Mutating a nanobody against a fungal peptidylprolyl isomerase

The surface that the nanobody covered on this fungal peptidylprolyl isomerase was a pocket lined with aromatic side chains, with a proline-rich loop beside it and charged residues around its rim.

The target sequence: MGVTVERLGGGDGQNFPKPGDKVTIHYSGTLKSNGNKFDASYDRNAPFTCTIGVGQVIKGWDEGVPQLSVGEKAKLHVTHDYAYGDRGFPPVIPAKSDLIFEVELLKIN

The starting nanobody, or binder: QVQLVESGGGLVQAGGSLRLSCAASGSILSVAAEGWYRQAPGKQRELVAAISSKGEIEYADSVKGRFTLSRDNAKNTVYLQMNSLKPEDTAVYYCNVFNMIPYWGQGTQVTVSS

In silico complex, binder last:
């Protein structure tokens, strides 16, 4: 339950996001149930920027992304209660969707 | 920051038509989806129509064949053409864009009288 971080490599091992930091992330998100991609910042060549650790994004990111250092790639295995919950966000995220995000932390601040 | 400006709502008799417009401005230029939701009194907000970044359009079953979603990418504007309106379509209609998190407009009232 929650988020599990599967490290894929990289990272400087030194610069980790803190609550309130601005992070810039490339991601590819898939539905755990069938492996289908629901969105990817890579496909739009447009990384996503957010404030981490403050409830601006899903709980799986708020808890998972700070475990990565700058330059690191990881898979975040996120249960639906740490993602978009029972309702999801149709048409992008179906109800009760457990998600896998492959993320790359590009930059802090 | 993102600003969504809705227009086109109002009062219309059953069987009539309205066209809603949503102009997006601000820093969001690339989104996973955009479209329209509605909320009637005492009900949860529900999807009406949305278009994904791949151009795929989804309609709620209750509006299929009556509502048409379109997008003008040059104007950053999404339109909802609502035909054959019914009293059950009465709701506040919210423009939405989604990129990891949802962004909402302030809503425009649509009232369909019998």
């Amino acid at each position: 339950m929650g988020v599990t971080v599967e490290r894929l490599g990289g990272g400087d091992g030194q610069n980790f996001p803190k609550p309130g930091d601005k992070v810039t992330i490339h991601y590819s998100g898939t539905l755990k149930s069938n492996g289908n991609k629901f969105d990817a910042s890579y496909d739009r060549n447009a990384p996503f920027t957010c404030t981490i650790g403050v409830g601006q994004v899903i709980k799986g990111w708020d808890e998972g992304v700070p475990q990565l250092s700058v330059g690191e790639k990881a898979k975040l295995h996120v249960t639906h209660d740490y993602a978009y919950g029972d309702r999801g966000f149709p048409p992008v995220i179906p109800a009760k969707s457990d998600l896998i995000f492959e993320v790359e932390l590009l930059k802090i601040n | 920051q993102v600003q969504l400006v809705e227009s086109g709502g109002g009062l219309v008799q059953a069987g009539g038509s309205l066209r809603l417009s949503c102009a997006a401005s601000g820093s969001i230029l690339s989104v996973a989806a955009e479209g329209w939701y509605r909320q009637a009194p005492g009900k949860q907000r529900e999807l009406v129509a949305a278009i994904s970044s791949k151009g795929e359009i989804e309609y709620a079953d209750s509006v299929k064949g009556r509502f048409t979603l379109s997008r003008d990418n040059a104007k950053n504007t999404v339109y909802l053409q609502m035909n054959s309106l019914k009293p059950e379509d009465t709701a506040v209609y919210y423009c939405n864009v989604f990129n990891m998190i949802p962004y909402w407009g302030q809503g425009t009232q649509v009232t369909v009288s019998s």

Residues are numbered sequentially along each chain, not by an antibody scheme. The target's pocket included Tyr27, Phe48, Trp61 and Tyr84, the loop ran through Arg87, Phe89, Pro90, Pro91, Val92 and Ile93, and Asp39 and Arg44 lay on the rim. At the start, the binder's CDR3 placed Met100 in the pocket and Phe98 against the loop, while CDR1 met the rim. All structures and binding outcomes here were computed, and none was measured in an experiment. Each mutant was made from the running best and compared with it.

The first mutant, F98L, was predicted to bind far more weakly than the start. The binder's Phe98 had rested against the target's Tyr84, Phe89 and Val92, but with leucine no reliable complex emerged. Leucine is hydrophobic too, so the missing ingredient was probably the broad, flat ring.

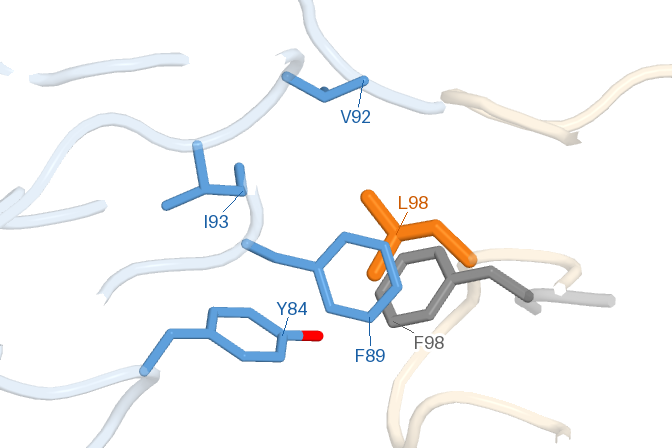
F98L beside the target's Tyr84, Phe89, Val92 and Ile93, with the old side chain gray, the new one orange and target residues blue. Each close-up shows one of several predicted models, with close polar atoms joined by dashes; the text follows the consensus of the predictions, so the two can differ.

With S30A and P102S together, computed binding went down. Alanine at binder position 30 still touched the target's Arg44 but lacked the hydroxyl for serine's hydrogen bond. Ser102 stayed against the target's Phe89, as proline had. The lost bond or a more flexible CDR3 could have been responsible.

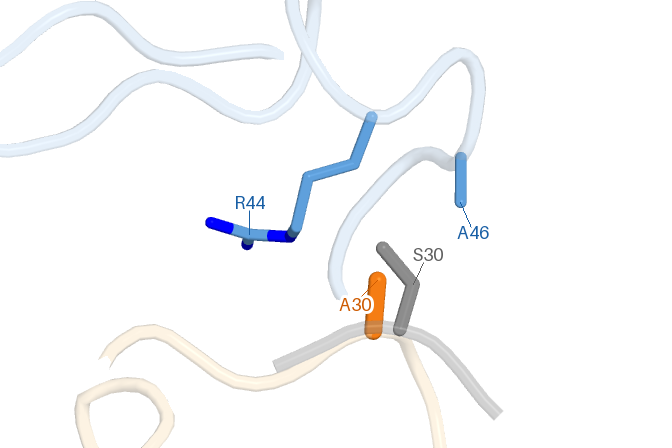
S30A with the target's Arg44 and Ala46.

S53A combined with F98I ranked far lower, and the binder could not be placed with confidence. Its Ser53 had made no lasting contact with the target, so suspicion fell on the exchange of the Phe98 ring for a branched aliphatic side chain.

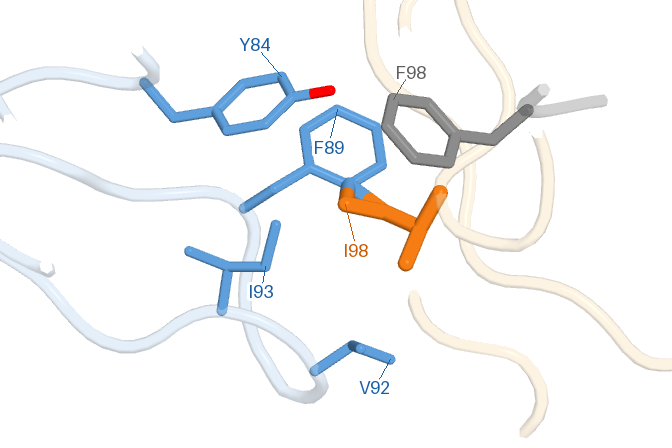
F98I near the target's Tyr84, Phe89, Val92 and Ile93.

The pairing of S53R and M100L was inferior by the score. The new Arg53 formed a salt bridge with the target's Asp43. In the pocket, Leu100 kept methionine's contacts with the target's Phe48, Trp61 and Phe101 and its backbone hydrogen bond to Tyr84, but no longer reached Tyr27 or Ile58. A new salt bridge was thus no guarantee of a gain, though neither mutation could be blamed individually.

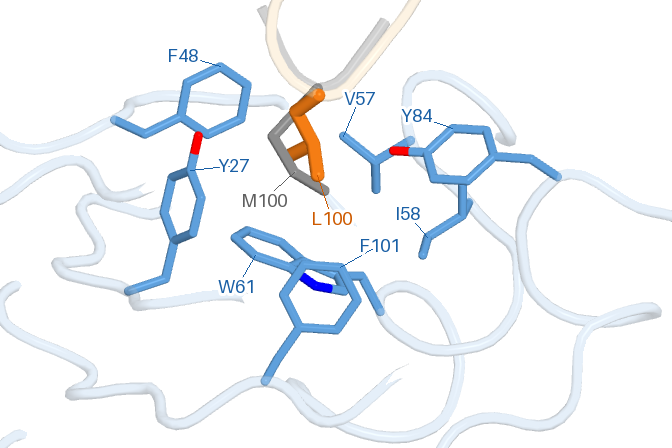
M100L among the target's Tyr27, Phe48, Ile58, Trp61, Tyr84 and Phe101.

F98M greatly reduced predicted binding and left the binding mode uncertain. Methionine is long and adaptable, yet apparently it could not replace a ring against the target's Tyr84 and Phe89.

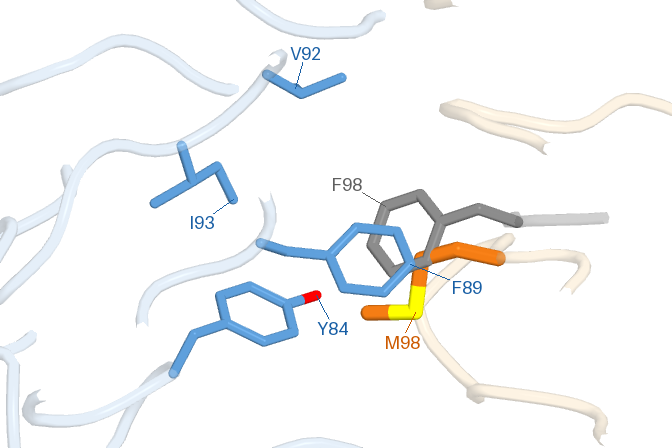
F98M facing the target's Tyr84, Phe89, Val92 and Ile93.

A mutant carrying F98L and M100K ranked far lower, with no dependable model of the complex. Burying lysine's charge in an aromatic pocket would be expected to cost energy, but F98L had caused a similar collapse alone, so the lysine's effect remained unknown.

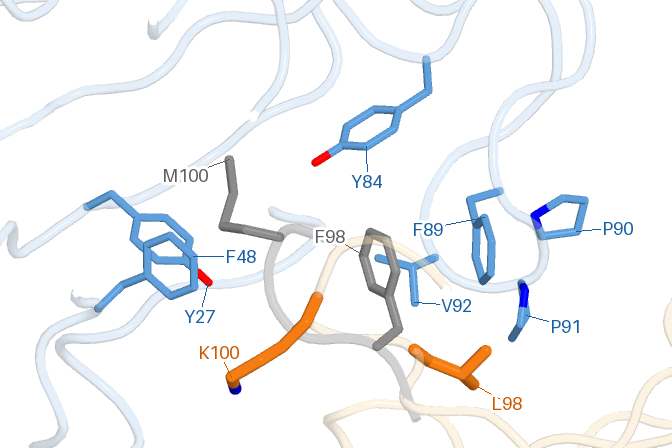
M100K and F98L, laid onto the earlier design's pose, with the target's Tyr27, Phe48, Tyr84 and Phe89.

Computed binding went down with A32N and N96G. The binder's Asn32 kept alanine's contact with the target's Asp39, added a hydrogen bond to it and reached Val92, while Gly96 all but lost touch with Phe89. Elsewhere, the binder's Asn99 gave up its hydrogen bonds to the target's Tyr27 and Arg44, and the binder's Arg45 came close to the like-charged target Arg87. These costs may have outweighed the new bond.

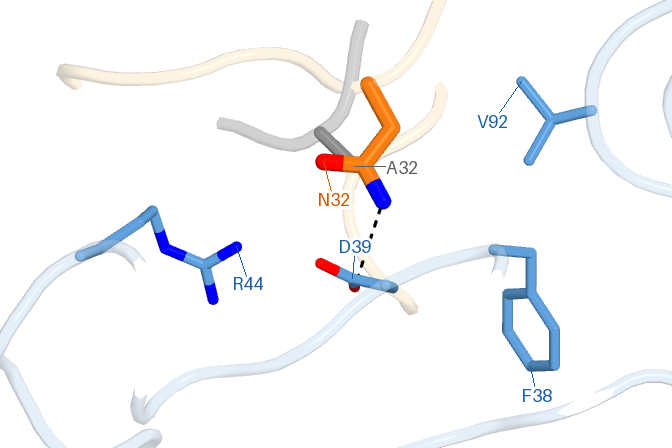
A32N with the target's Phe38, Asp39, Arg44 and Val92.

V31I was predicted to bind more weakly. The binder's Val31 had only grazed the target's Arg44, and isoleucine found no stable partner. CDR3 contacts shifted a little, with Phe98 leaving the target's Val92 and Ile101 meeting its Phe48, but this did not clearly explain the drop.

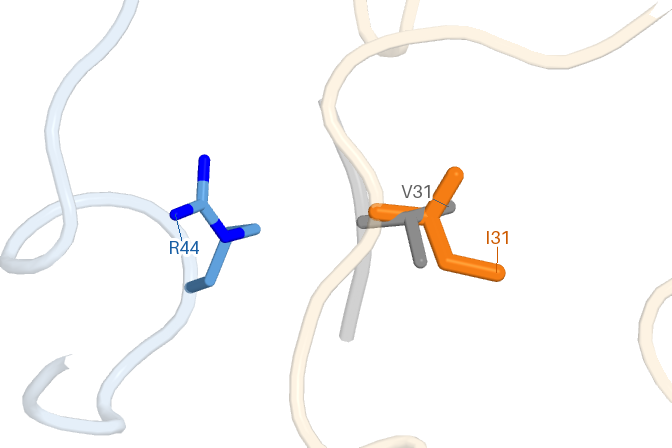
V31I near the target's Arg44.

A33V with P102D improved predicted binding, and this mutant became the running best. Where the binder's Ala33 had only brushed the target's Val92, valine nestled against Phe89, Pro91 and Val92. Asp102 retained proline's contact with Phe89 and added a salt bridge to the target's Arg87, which also gained hydrogen bonds from the binder's Tyr37 and Asn96. Some contacts were lost, including that of binder Tyr37 with target Phe89. Both mutations suited their neighbors, one filling a hydrophobic gap and the other pairing a charge, and either or both could have produced the gain.

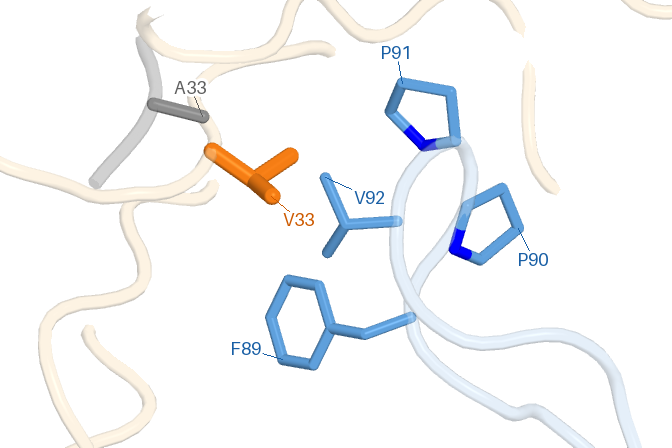
A33V against the target's Phe89, Pro90, Pro91 and Val92.

On this new background, F98I with I101V was far inferior by the score and yielded no trustworthy pose. The binder's Ile101 had lain against the target's Phe48 and Gln56, and valine would offer less surface there. However, every earlier removal of the ring at position 98 had ended the same way, making that the likelier cause.

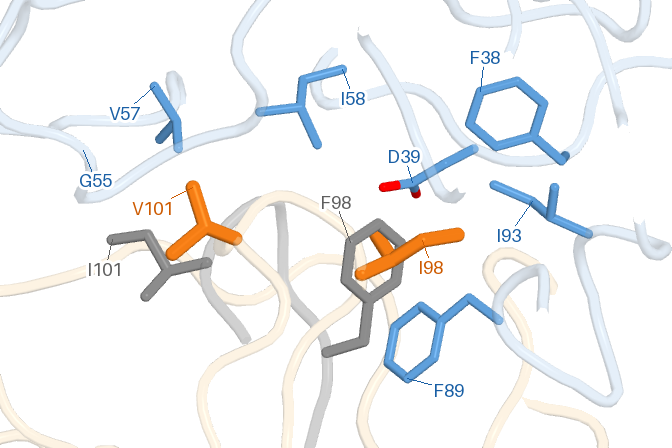
F98I and I101V with the target's Phe38, Asp39, Val57, Ile58, Phe89 and Ile93.

E56K left predicted binding essentially unchanged and was not kept. Glutamate and lysine at this binder position both leaned on the target's Pro91, suggesting that the contact used the side chain's carbon stem and was indifferent to its charge.

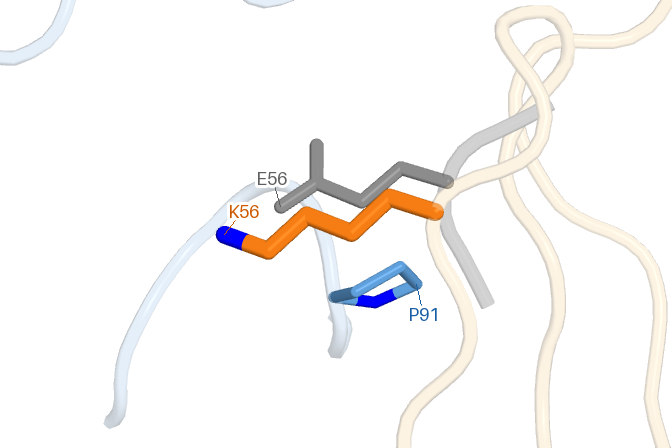
E56K beside the target's Pro91.

F98W was predicted to bind more tightly and took over as the running best. Tryptophan preserved phenylalanine's contacts with the target's Tyr84 and Phe89, extended to Phe38, Asp39 and Ile93, and formed a hydrogen bond with Tyr84. As a lone mutation, it earned the credit. Its larger ring system, which carries a hydrogen-bond donor, seemed to fill a space that phenylalanine filled partly and that leucine, isoleucine and methionine fitted poorly.

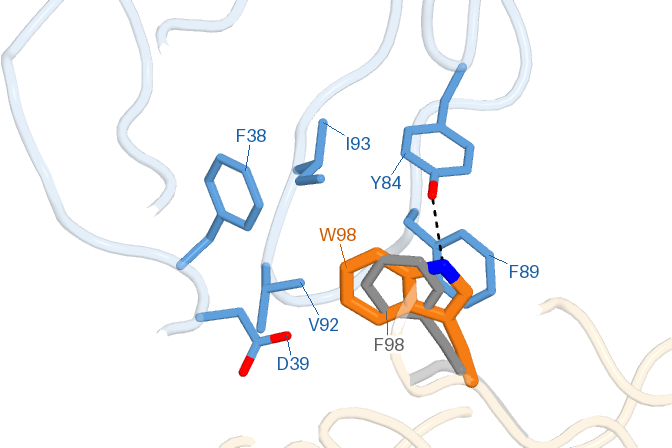
F98W among the target's Phe38, Asp39, Tyr84, Phe89, Val92 and Ile93.

S53R and M100L, now alongside Trp98, ranked about level with the running best and were not adopted. The binder's Arg53 formed a salt bridge with the target's Asp39 but also approached its positive Arg44, so attraction and repulsion may have cancelled. Leu100 held the target's Tyr27, Phe48 and Trp61, losing only Phe101. The same pair had been harmful earlier, a reminder that effects depend on the surrounding design.

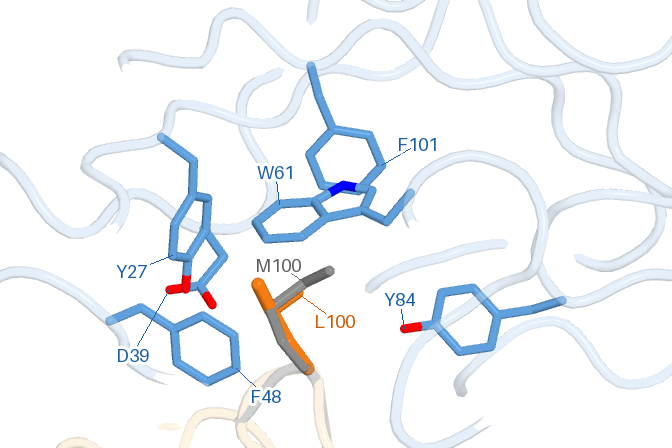
M100L with the target's Tyr27, Phe48, Trp61, Tyr84 and Phe101.

Computed binding fell sharply with V33L and D102S. Leu33 touched the same target residues as valine, whereas Ser102 lost the salt bridge to the target's Arg87 and scarcely reached Phe89. The binder's Tyr37 also left Arg87 for the backbone of Pro90, and contacts around the target's Pro91 were reshuffled. Loss of the charge pair was a plausible cause, although the bulkier leucine might also have displaced the binder.

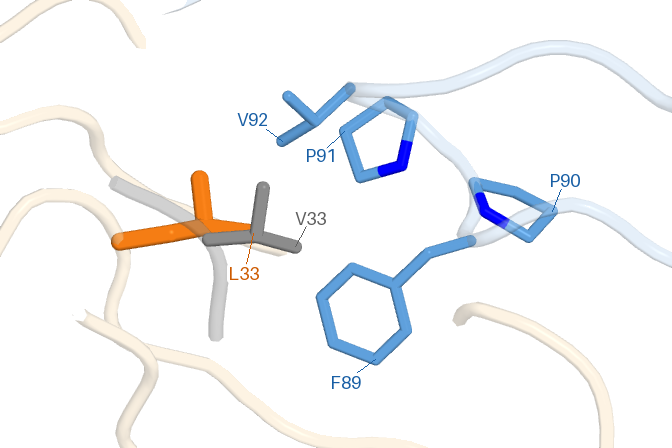
V33L against the target's Phe89, Pro90, Pro91 and Val92.

The mutant with A32I and M100L was superior by the score and became the running best. Ile32 sat against the target's Asp39, as alanine had, and Leu100 again held Tyr27, Phe48 and Trp61 without Phe101. No new partner accounted for the improvement. A snugger fit by isoleucine was possible, since M100L had brought no gain in the company of S53R, but neither mutation was tested alone.

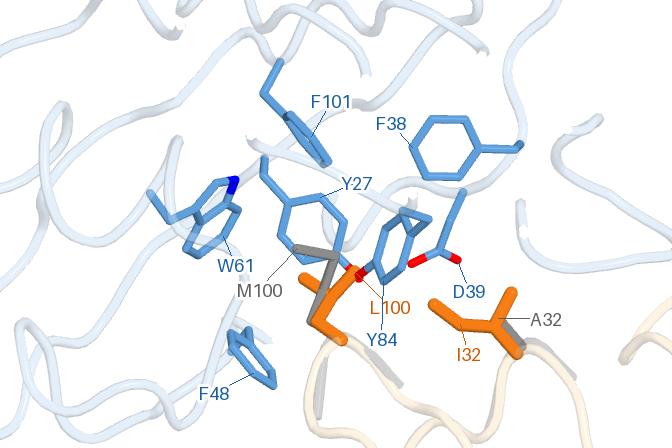
M100L and A32I with the target's Tyr27, Phe38, Asp39, Phe48 and Trp61.

S30G together with L100S was predicted to bind much more weakly. Gly30 lost the hydrogen bond to the target's Arg44 and nearly all contact with it. Ser100 made a hydrogen bond to the target's Tyr27 and still touched Phe48, but fell short of Trp61. A small polar residue probably left the pocket underfilled, on top of the looser hold at the rim.

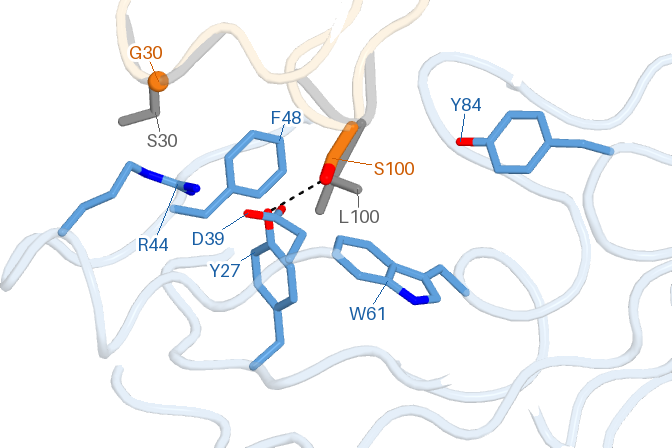
L100S and S30G with the target's Tyr27, Arg44, Phe48 and Trp61.

Predicted binding was much reduced by A50S with N99Q. Ser50 turned alanine's glancing contact into a hydrogen bond to the backbone of the target's Pro90, while Gln99, like asparagine, hardly met Phe48. Despite some gains elsewhere, the binder's Val33 came away from the target's Phe89 and Pro91, and its Leu47 from Pro90. The new bond may have come at the expense of hydrophobic packing along the loop.

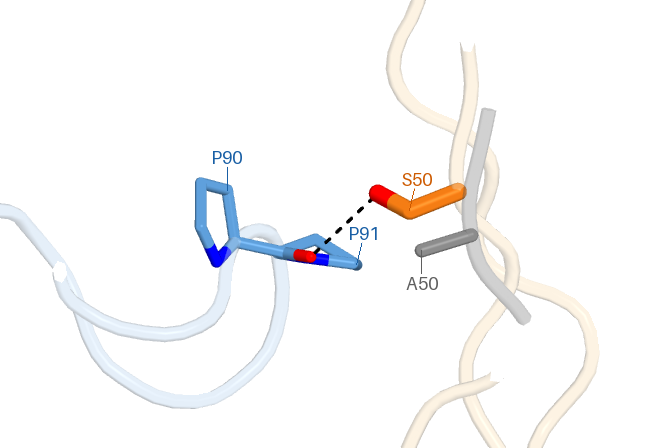
A50S next to the target's Pro90 and Pro91.

S52A made no appreciable difference to computed binding, so the running best stood. Alanine touched the target's Pro91 just as serine had, implying that the hydroxyl contributed little.

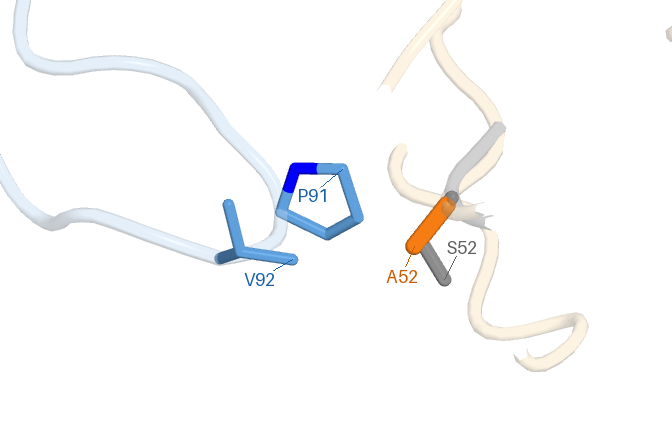
S52A beside the target's Pro91 and Val92.

The best design overall carried A32I, A33V, F98W, M100L and P102D. It ranked far higher than the start, and its interface was modelled with confidence.

Its sequence: QVQLVESGGGLVQAGGSLRLSCAASGSILSVIVEGWYRQAPGKQRELVAAISSKGEIEYADSVKGRFTLSRDNAKNTVYLQMNSLKPEDTAVYYCNVWNLIDYWGQGTQVTVSS

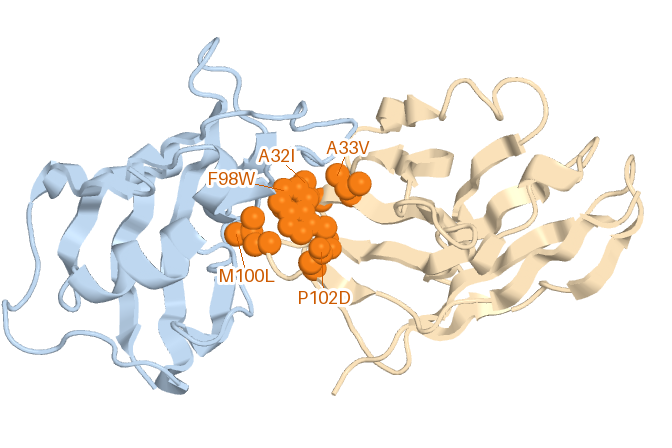
The whole final complex, with the target pale blue, the binder pale orange and the side chains that differ from the start as orange spheres.

The predictions favored, above all, a large aromatic residue at binder position 98, with tryptophan best at engaging the target's Phe38, Tyr84, Phe89 and Ile93. They also favored leucine or methionine at position 100, in the pocket of the target's Tyr27, Phe48 and Trp61. Support for the remaining positions came from paired mutations and was less certain: valine at 33 against the proline-rich loop, aspartate at 102 joining the binder's Tyr37 and Asn96 around the target's Arg87, isoleucine at 32 beside the target's Asp39, and serine at 30 bonding to its Arg44. Binder positions 52 and 56 tolerated the changes tried. The predictions argued against a nonaromatic residue at 98, isoleucine at 31 and, more tentatively, a small polar residue at 100 or any new hydrogen bond gained at the cost of hydrophobic packing.